Side-chain swaps in a minibinder against a Vibrio ANR regulator

The target was an ANR family transcriptional regulator from Vibrio, or possibly one domain of it. Its binding site was a helical surface where aromatic side chains lay among long charged and polar ones.

Target sequence: MINQESPRYQSRAESARKQEINGQFELAFVSWSAAAESALCGQNRHWAQARADHCRAKIATQRRAQEMQEVVHV

Starting minibinder, 71 residues: NEGYDELWDVLLEKYGTKPPPKALEYVKIGNDLGEEFEEKVKDIKSEKEKEKIKAKFAKKFEKVIKEVKAN

Predicted starting complex, target first:
């Protein structure tokens, strides 16, 4: 029997959504990635992958911005 | 890009964890705009020219954001 979407996807994606809203992008990346792995629906998998990629980019951008603020030279 | 980040926030707010096919269309539009922006600025050394391009793309993202909110 094929379900529309897995309960595991729904749980992981909801956690990821909350973590992303709270600015916890490292946690959100892990949760969206796990949601993508659990997704049965191609649309949900694609969405979770896109959100995970966005979270990864946010981590890198925040890390670079933080480093520039901490470095006075150059 | 600030407009890029805002688009992603708006998409999350509106669609949450169960996107309709339309949401994925907006993801593609946003990624395509981001890619176009990076391509246009990658070889530009003038900060003044980069700021002009940033402003153009901020307006492009704003239009997409308004469309997402309206639908």
């Amino acid at each position: 029997m094929i379900n529309q979407e897995s309960p595991r996807y729904q749980s992981r994606a909801e956690s990821a959504r909350k973590q992303e809203i709270n600015g916890q992008f490292e946690l959100a990346f892990v949760s969206w990635s796990a949601a993508a792995e659990s997704a049965l629906c191609g649309q949900n998998r694609h969405w979770a992958q896109a959100r995970a990629d966005h979270c990864r980019a946010k981590i890198a951008t925040q890390r670079r911005a933080q480093e520039m603020q901490e470095v006075v030279h150059v | 890009n600030e407009g890029y980040d805002e688009l992603w926030d708006v998409l999350l707010e509106k669609y949450g964890t169960k996107p309709p096919p339309k949401a994925l269309e907006y993801v593609k539009i946003g990624n395509d705009l981001g890619e176009e922006f990076e391509e246009k600025v990658k070889d530009i050394k003038s900060e003044k020219e980069k700021e002009k391009i940033k402003a153009k793309f901020a307006k492009k993202f704003e239009k997409v954001i308004k469309e997402v909110k309206a639908n």

In the starting model, the binder's first helix laid Trp8 against target Ala50, Arg51 and His54, and Leu12 against target Arg17, Glu20, Trp32 and Arg51, while Asp5 formed a salt bridge with target Lys58. The following loop and second helix gathered around target Trp47.

All structures and changes in binding described here were computed from predicted interfaces, and none was measured. Each candidate was made from the incumbent, the best design so far, and compared with it. Swapped residues always belong to the binder.

1. Swapping Phe37 to Val left predicted binding about the same. Neither side chain at this second-helix position made a lasting contact with the target, which probably explains why losing the ring mattered so little. The starting design remained the incumbent.

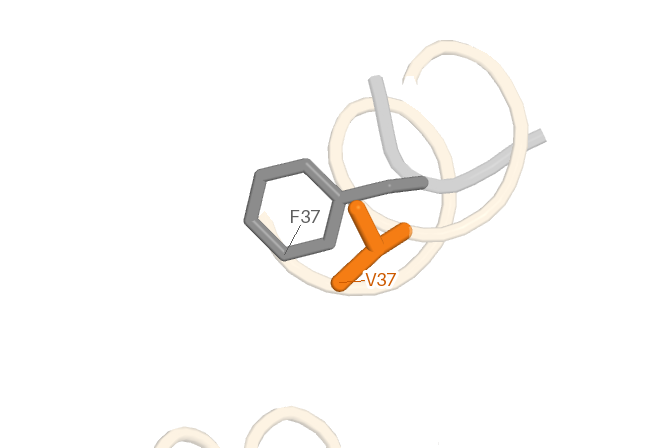
Phe37 to Val, with the old side chain in gray and the new one in orange; target residues, blue in close-ups, are too distant to appear here. Each close-up shows one of several predicted models, with close polar atoms joined by dashes; the text counts only contacts that most of the models share.

2. With Pro19 changed to Val, the modelled interaction got far weaker. The loop proline had rested against target Trp47, but the valine version could not be placed reliably on the target. Valine branches close to the backbone and favors different backbone angles, so it may have distorted the loop. The swap was dropped.

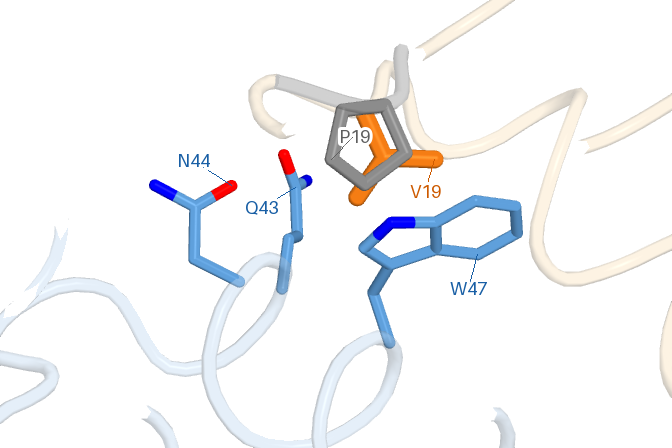
Pro19 to Val, beside target Gln43, Asn44 and Trp47.

3. A candidate combining Leu12 to Phe with Pro19 to Tyr was predicted to bind far worse. Large rings replaced both the leucine nestled by target Trp32 and the proline on target Trp47, and no dependable arrangement of the complex emerged. Crowding at either position was a plausible cause, and neither swap was kept.

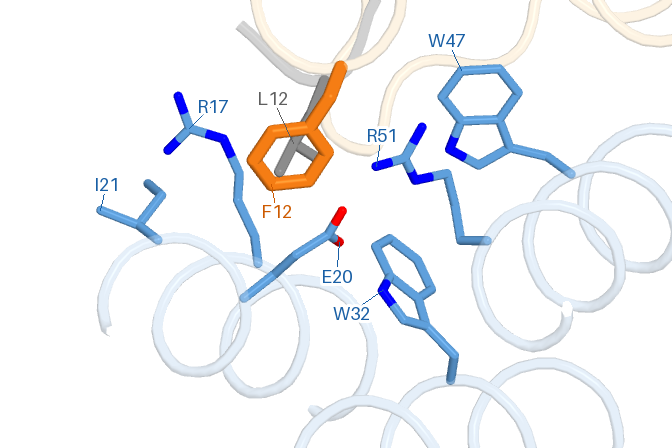
Leu12 to Phe, among target Arg17, Glu20, Trp32 and Arg51.

4. Pairing Leu12 to Phe with Leu24 to Ile was expected to reduce affinity sharply. Leu24, on the second helix, had lain against target Gln43, His46 and Trp47, and isoleucine offered the same volume with different branching. The new complex was too uncertain to read. Suspicion fell on the recurring Phe12, although it had not been isolated, and the incumbent stood.

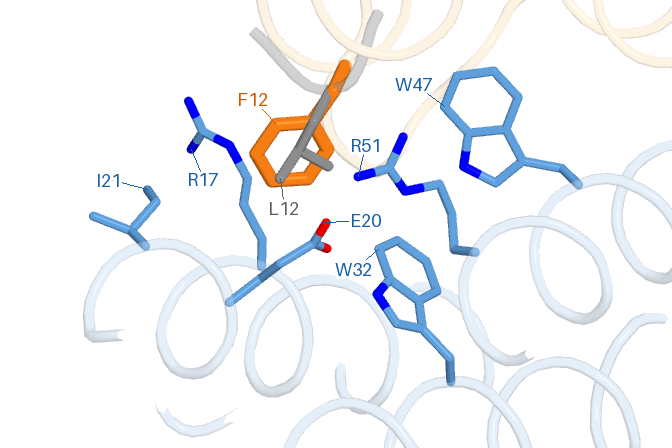
Leu12 to Phe, with target Arg17, Ile21, Trp32 and Trp47 nearby.

5. Replacing Pro21 with His made little difference to the modelled interaction. Near the start of the second helix, proline had leaned on target Gln43. Histidine only grazed that residue, but binder Pro19 gained a backbone hydrogen bond to it. The loss and gain may have cancelled, and the swap was not adopted.

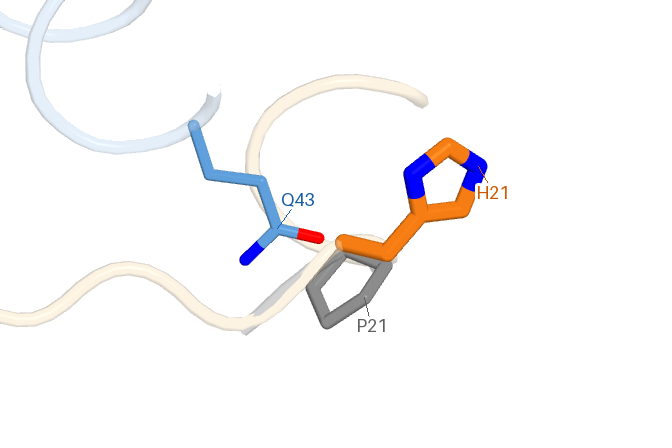
Pro21 to His, next to target Gln43.

6. The candidate carrying Leu12 to Ile and Pro19 to Gly was predicted to bind about as well as the incumbent. Ile12 still met target Arg17, Glu20 and Arg51 but no longer reached Trp32. Gly19 gave up proline's contact with target Trp47 and made a backbone hydrogen bond to target Asn44. Nearby, binder Thr17 gained contact with target Glu14, and the Lys18 backbone bonded to target Trp47. A better-seated loop might have offset a looser fit at position 12, but the incumbent was unchanged.

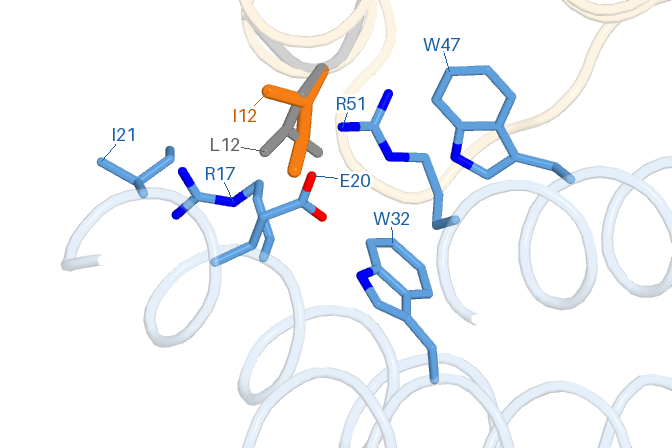
Leu12 to Ile, facing target Arg17, Glu20, Trp32 and Arg51.

7. Swapping Leu12 to Gln, Pro21 to Lys and Leu24 to Met made the modelled interaction much weaker. The binder's position was too uncertain for new contacts to be assigned. A polar amide may have been a poor substitute for leucine against target Trp32, although the swaps facing target Gln43 could also have contributed. All three were discarded.

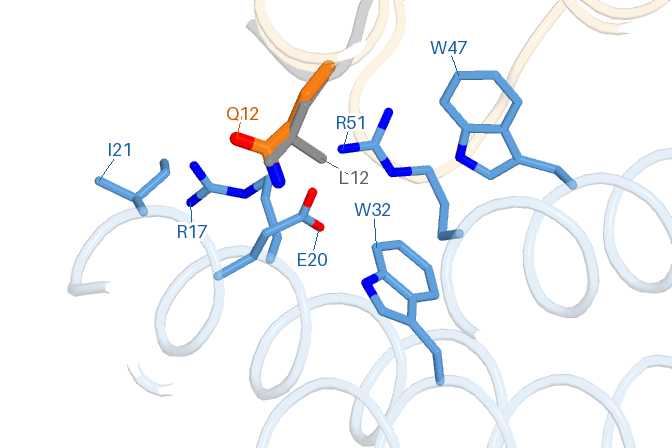
Leu12 to Gln, surrounded by target Arg17, Glu20, Trp32 and Arg51.

8. With Leu12 to Phe and Lys18 to Arg, the design was predicted to bind far worse. Lys18, in the loop, had touched target Gln10, and arginine preserved its positive charge, yet no trustworthy complex was found. That such a conservative partner accompanied this result strengthened the case against Phe12 without proving it. The starting design stayed in place.

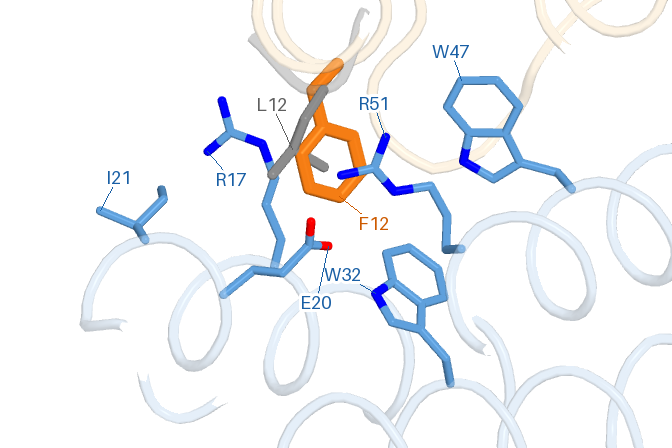
Leu12 to Phe, shown with target Arg17, Glu20, Trp32 and Arg51.

9. Together, Tyr4 to His, Pro19 to Gly and Glu62 to Met were expected to enhance affinity. His4 on the first helix only brushed target His54, as tyrosine had, and position 62 on the third helix had no regular target contact before or after. Gly19 again traded contact with target Trp47 for a backbone hydrogen bond to target Asn44. Binder Thr17 shifted from target Arg17 to Glu14, and binder Val27 gained contact with target Ala50. Glycine's flexibility may have let the loop settle, but the gain could not be assigned to a single swap. This candidate became the incumbent, carrying all three forward.

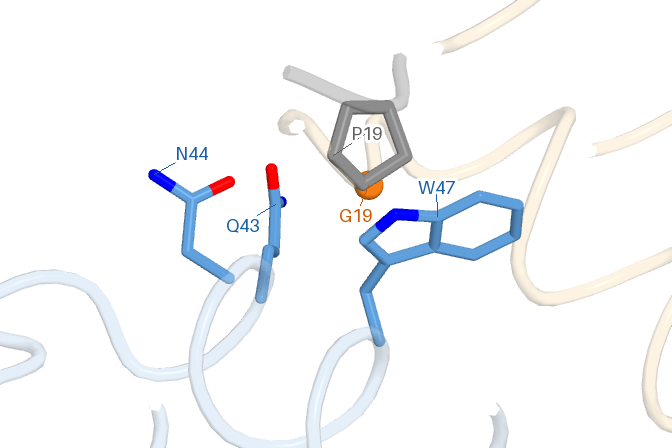
Pro19 to Gly, near target Gln43, Asn44 and Trp47.

10. Introducing Leu12 to Phe, Thr17 to Phe and Ala23 to Tyr greatly weakened the modelled interaction. In the loop, Thr17 had sat against target Ala13 and Glu14 with a backbone hydrogen bond to Tyr9, while Ala23 on the second helix had touched target Trp47. The altered binder found no convincing placement. Three added rings probably demanded more room than this surface offered, and the candidate was set aside.

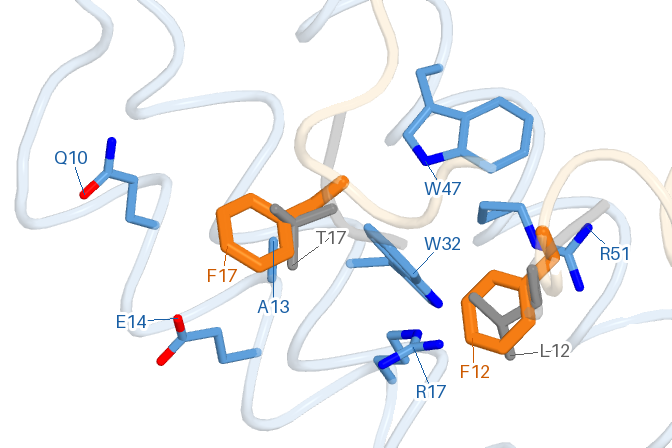
Thr17 to Phe and Leu12 to Phe, with target Ala13, Glu14, Arg17, Trp32 and Trp47.

11. The swaps Trp8 to Phe, Gly16 to Arg and Gly19 to Lys were expected to reduce affinity severely. The original residues had made backbone hydrogen bonds to target Arg51, Trp47 and Asn44, respectively, and the new model was too doubtful to show what survived. Glycine permits tight turns and close backbone approaches, so long charged replacements may have disrupted the loop. The effect of Phe8 could not be separated, and the incumbent held.

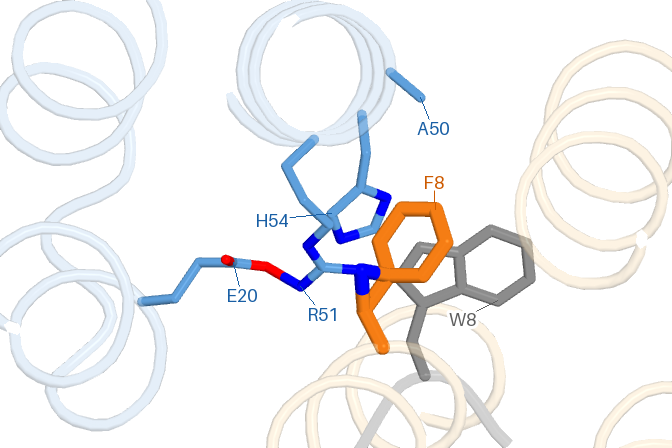
Trp8 to Phe, alongside target Glu20, Ala50, Arg51 and His54.

12. Changed only from Leu12 to Tyr, the binder was predicted to bind far worse. Tyrosine kept contact with target Arg17, Glu20 and Arg51 and added a hydrogen bond to the Arg17 backbone. However, it lost target Trp32, and binder Val27 lost target Ala50. The ring apparently could not sit where leucine had, a reminder that a new hydrogen bond need not compensate for poorer shape matching. Leu12 was retained.

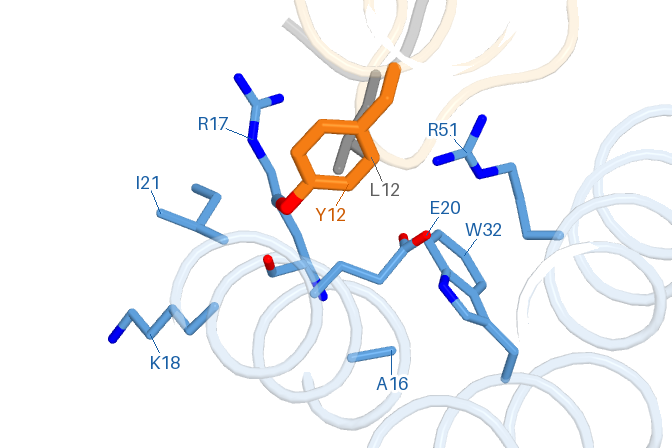
Leu12 to Tyr, amid target Arg17, Glu20, Ile21, Trp32 and Arg51.

13. When Trp8 was swapped to Met, the modelled interaction got stronger. Methionine preserved both the backbone hydrogen bond to target Arg51 and the packing against Arg51 and His54. The only new feature was binder Asp9 approaching target Glu20, a normally unfavorable meeting of negative charges, so the contacts did not explain the gain. A side chain smaller than tryptophan may simply have fitted more easily. Met8 passed into the new incumbent.

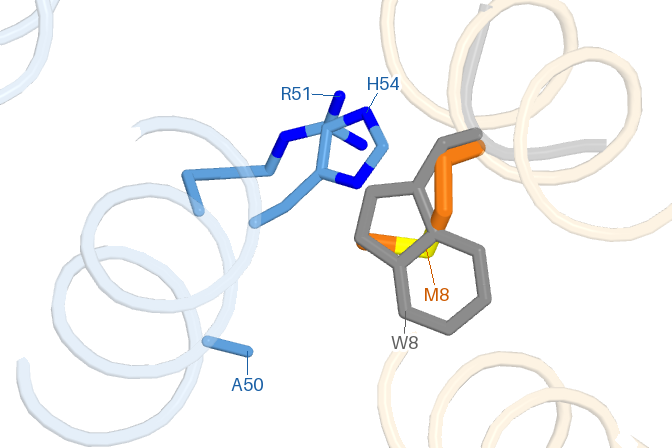
Trp8 to Met, against target Ala50, Arg51 and His54.

14. A candidate with Asn1 to Ser and Asn71 to Asp was predicted to bind better. These were the two ends of the binder chain, and neither engaged the target consistently before or after, so the contacts offered no explanation. Both swaps were carried forward in the new incumbent.

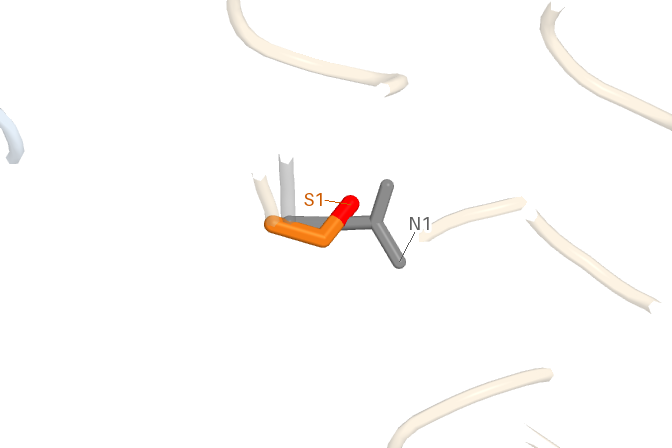
Asn1 to Ser, with no target residue near enough to be drawn.

15. Changing Pro21 to Asp left the expected affinity essentially unchanged. Aspartate hydrogen-bonded to target Gln43, where proline had rested against it. As with histidine earlier, the position seemed to tolerate a different way of meeting this glutamine without benefiting from it. Proline stayed.

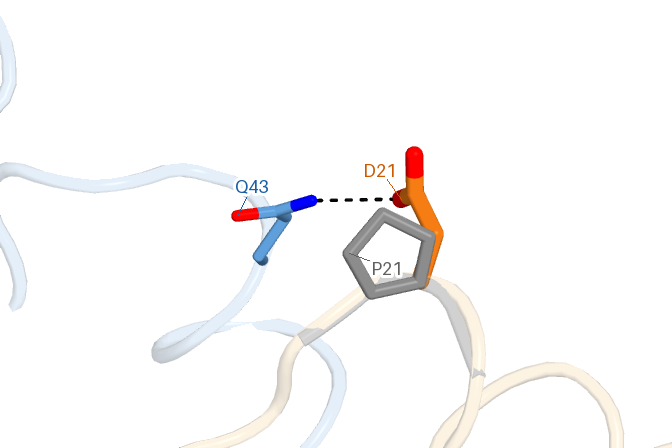
Pro21 to Asp, beside target Gln43.

16. With Leu11 to Tyr and Thr17 to Met, the modelled interaction became much weaker. On the first helix, Leu11 had only skimmed target Trp47 and Arg51, whereas tyrosine pressed against Trp47. Met17 kept the backbone bond to target Tyr9 and the contacts with Ala13 and Glu14, but replaced threonine's hydrogen bond to target Gln10 with simple packing. Losing threonine's hydroxyl or adding bulk at either position could have been responsible. Neither swap was kept.

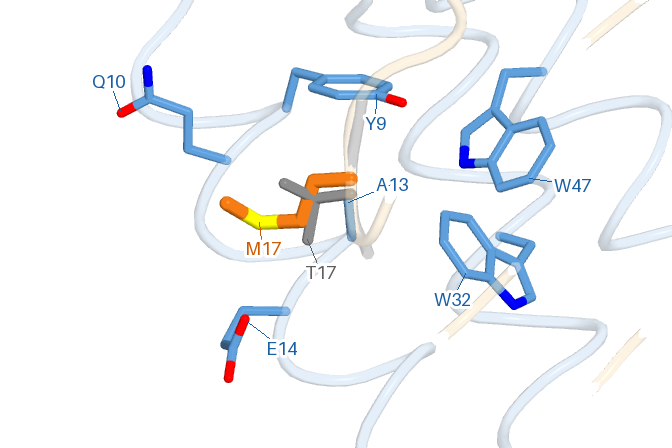
Thr17 to Met, with target Tyr9, Gln10, Ala13 and Glu14.

17. Swapping Leu24 to Phe was expected to reduce affinity. Leucine had spanned target Gln43, His46 and Trp47, while phenylalanine met only His46. The flat, rigid ring seemed less able to follow this patch than a branched aliphatic chain, despite its greater size. The incumbent kept Leu24.

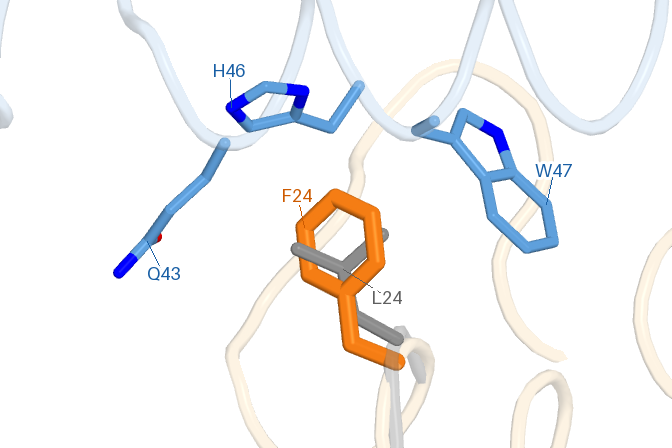
Leu24 to Phe, opposite target Gln43, His46 and Trp47.

18. The Met8 to Tyr candidate was predicted to bind about the same as the incumbent. Tyrosine maintained the backbone hydrogen bond to target Arg51 and lay against Arg51 and His54, just as methionine had. Position 8 could therefore accept a ring, suggesting that tryptophan's drawback had been its size or shape. Met8 remained.

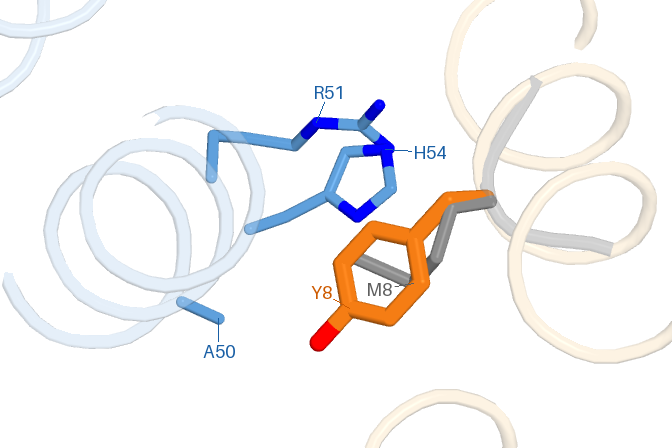
Met8 to Tyr, near target Ala50, Arg51 and His54.

The best design overall was candidate 14, which was predicted to bind far better than the starting design. It carried Asn1 to Ser, Tyr4 to His, Trp8 to Met, Pro19 to Gly, Glu62 to Met and Asn71 to Asp, and its interface was modelled with confidence.

Final sequence: SEGHDELMDVLLEKYGTKGPPKALEYVKIGNDLGEEFEEKVKDIKSEKEKEKIKAKFAKKFMKVIKEVKAD

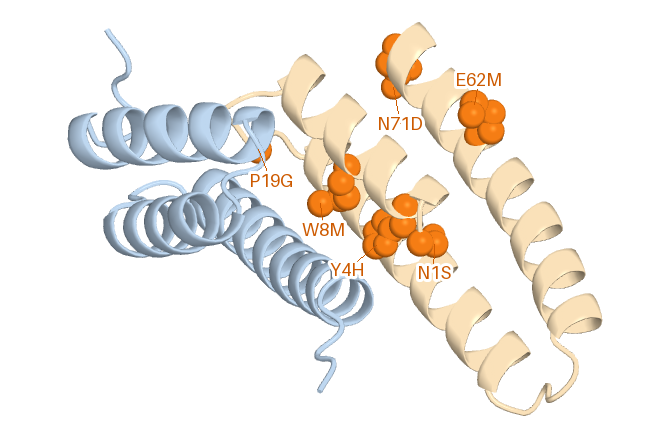
The whole final complex, with the target in pale blue, the binder in pale orange and side chains that differ from the start as orange spheres.

On the binder's first helix, the predictions favored a medium-sized aliphatic residue at position 12, where leucine fitted against target Trp32, Arg17, Glu20 and Arg51. Such charged residues have hydrocarbon stems that can cradle a nonpolar partner. Isoleucine was tolerated alongside Gly19, but tyrosine alone, and every combination containing phenylalanine or glutamine there, was predicted to bind far worse. At position 8, facing target Arg51 and His54, methionine was preferred to tryptophan, and tyrosine served about as well as methionine. The salt bridge from Asp5 to target Lys58 persisted, though its contribution was never tested.

In the loop, the predictions favored small residues and a backbone free to form hydrogen bonds: Gly16 and the backbone of Lys18 to target Trp47, Thr17 to target Tyr9, and Gly19 to target Asn44. Threonine also bonded to target Gln10. They argued against valine at position 19 and, on the evidence of combined swaps only, against large side chains at positions 16, 17 and 19.

On the second helix, they favored leucine over phenylalanine at position 24, where it joined binder Tyr15, Ala23 and Val27 around target Trp47, while position 21 accepted proline, histidine or aspartate. Overall, the predictions favored a binder with snug leucines at positions 12 and 24 and a compact loop between them, and disfavored added bulk at those places.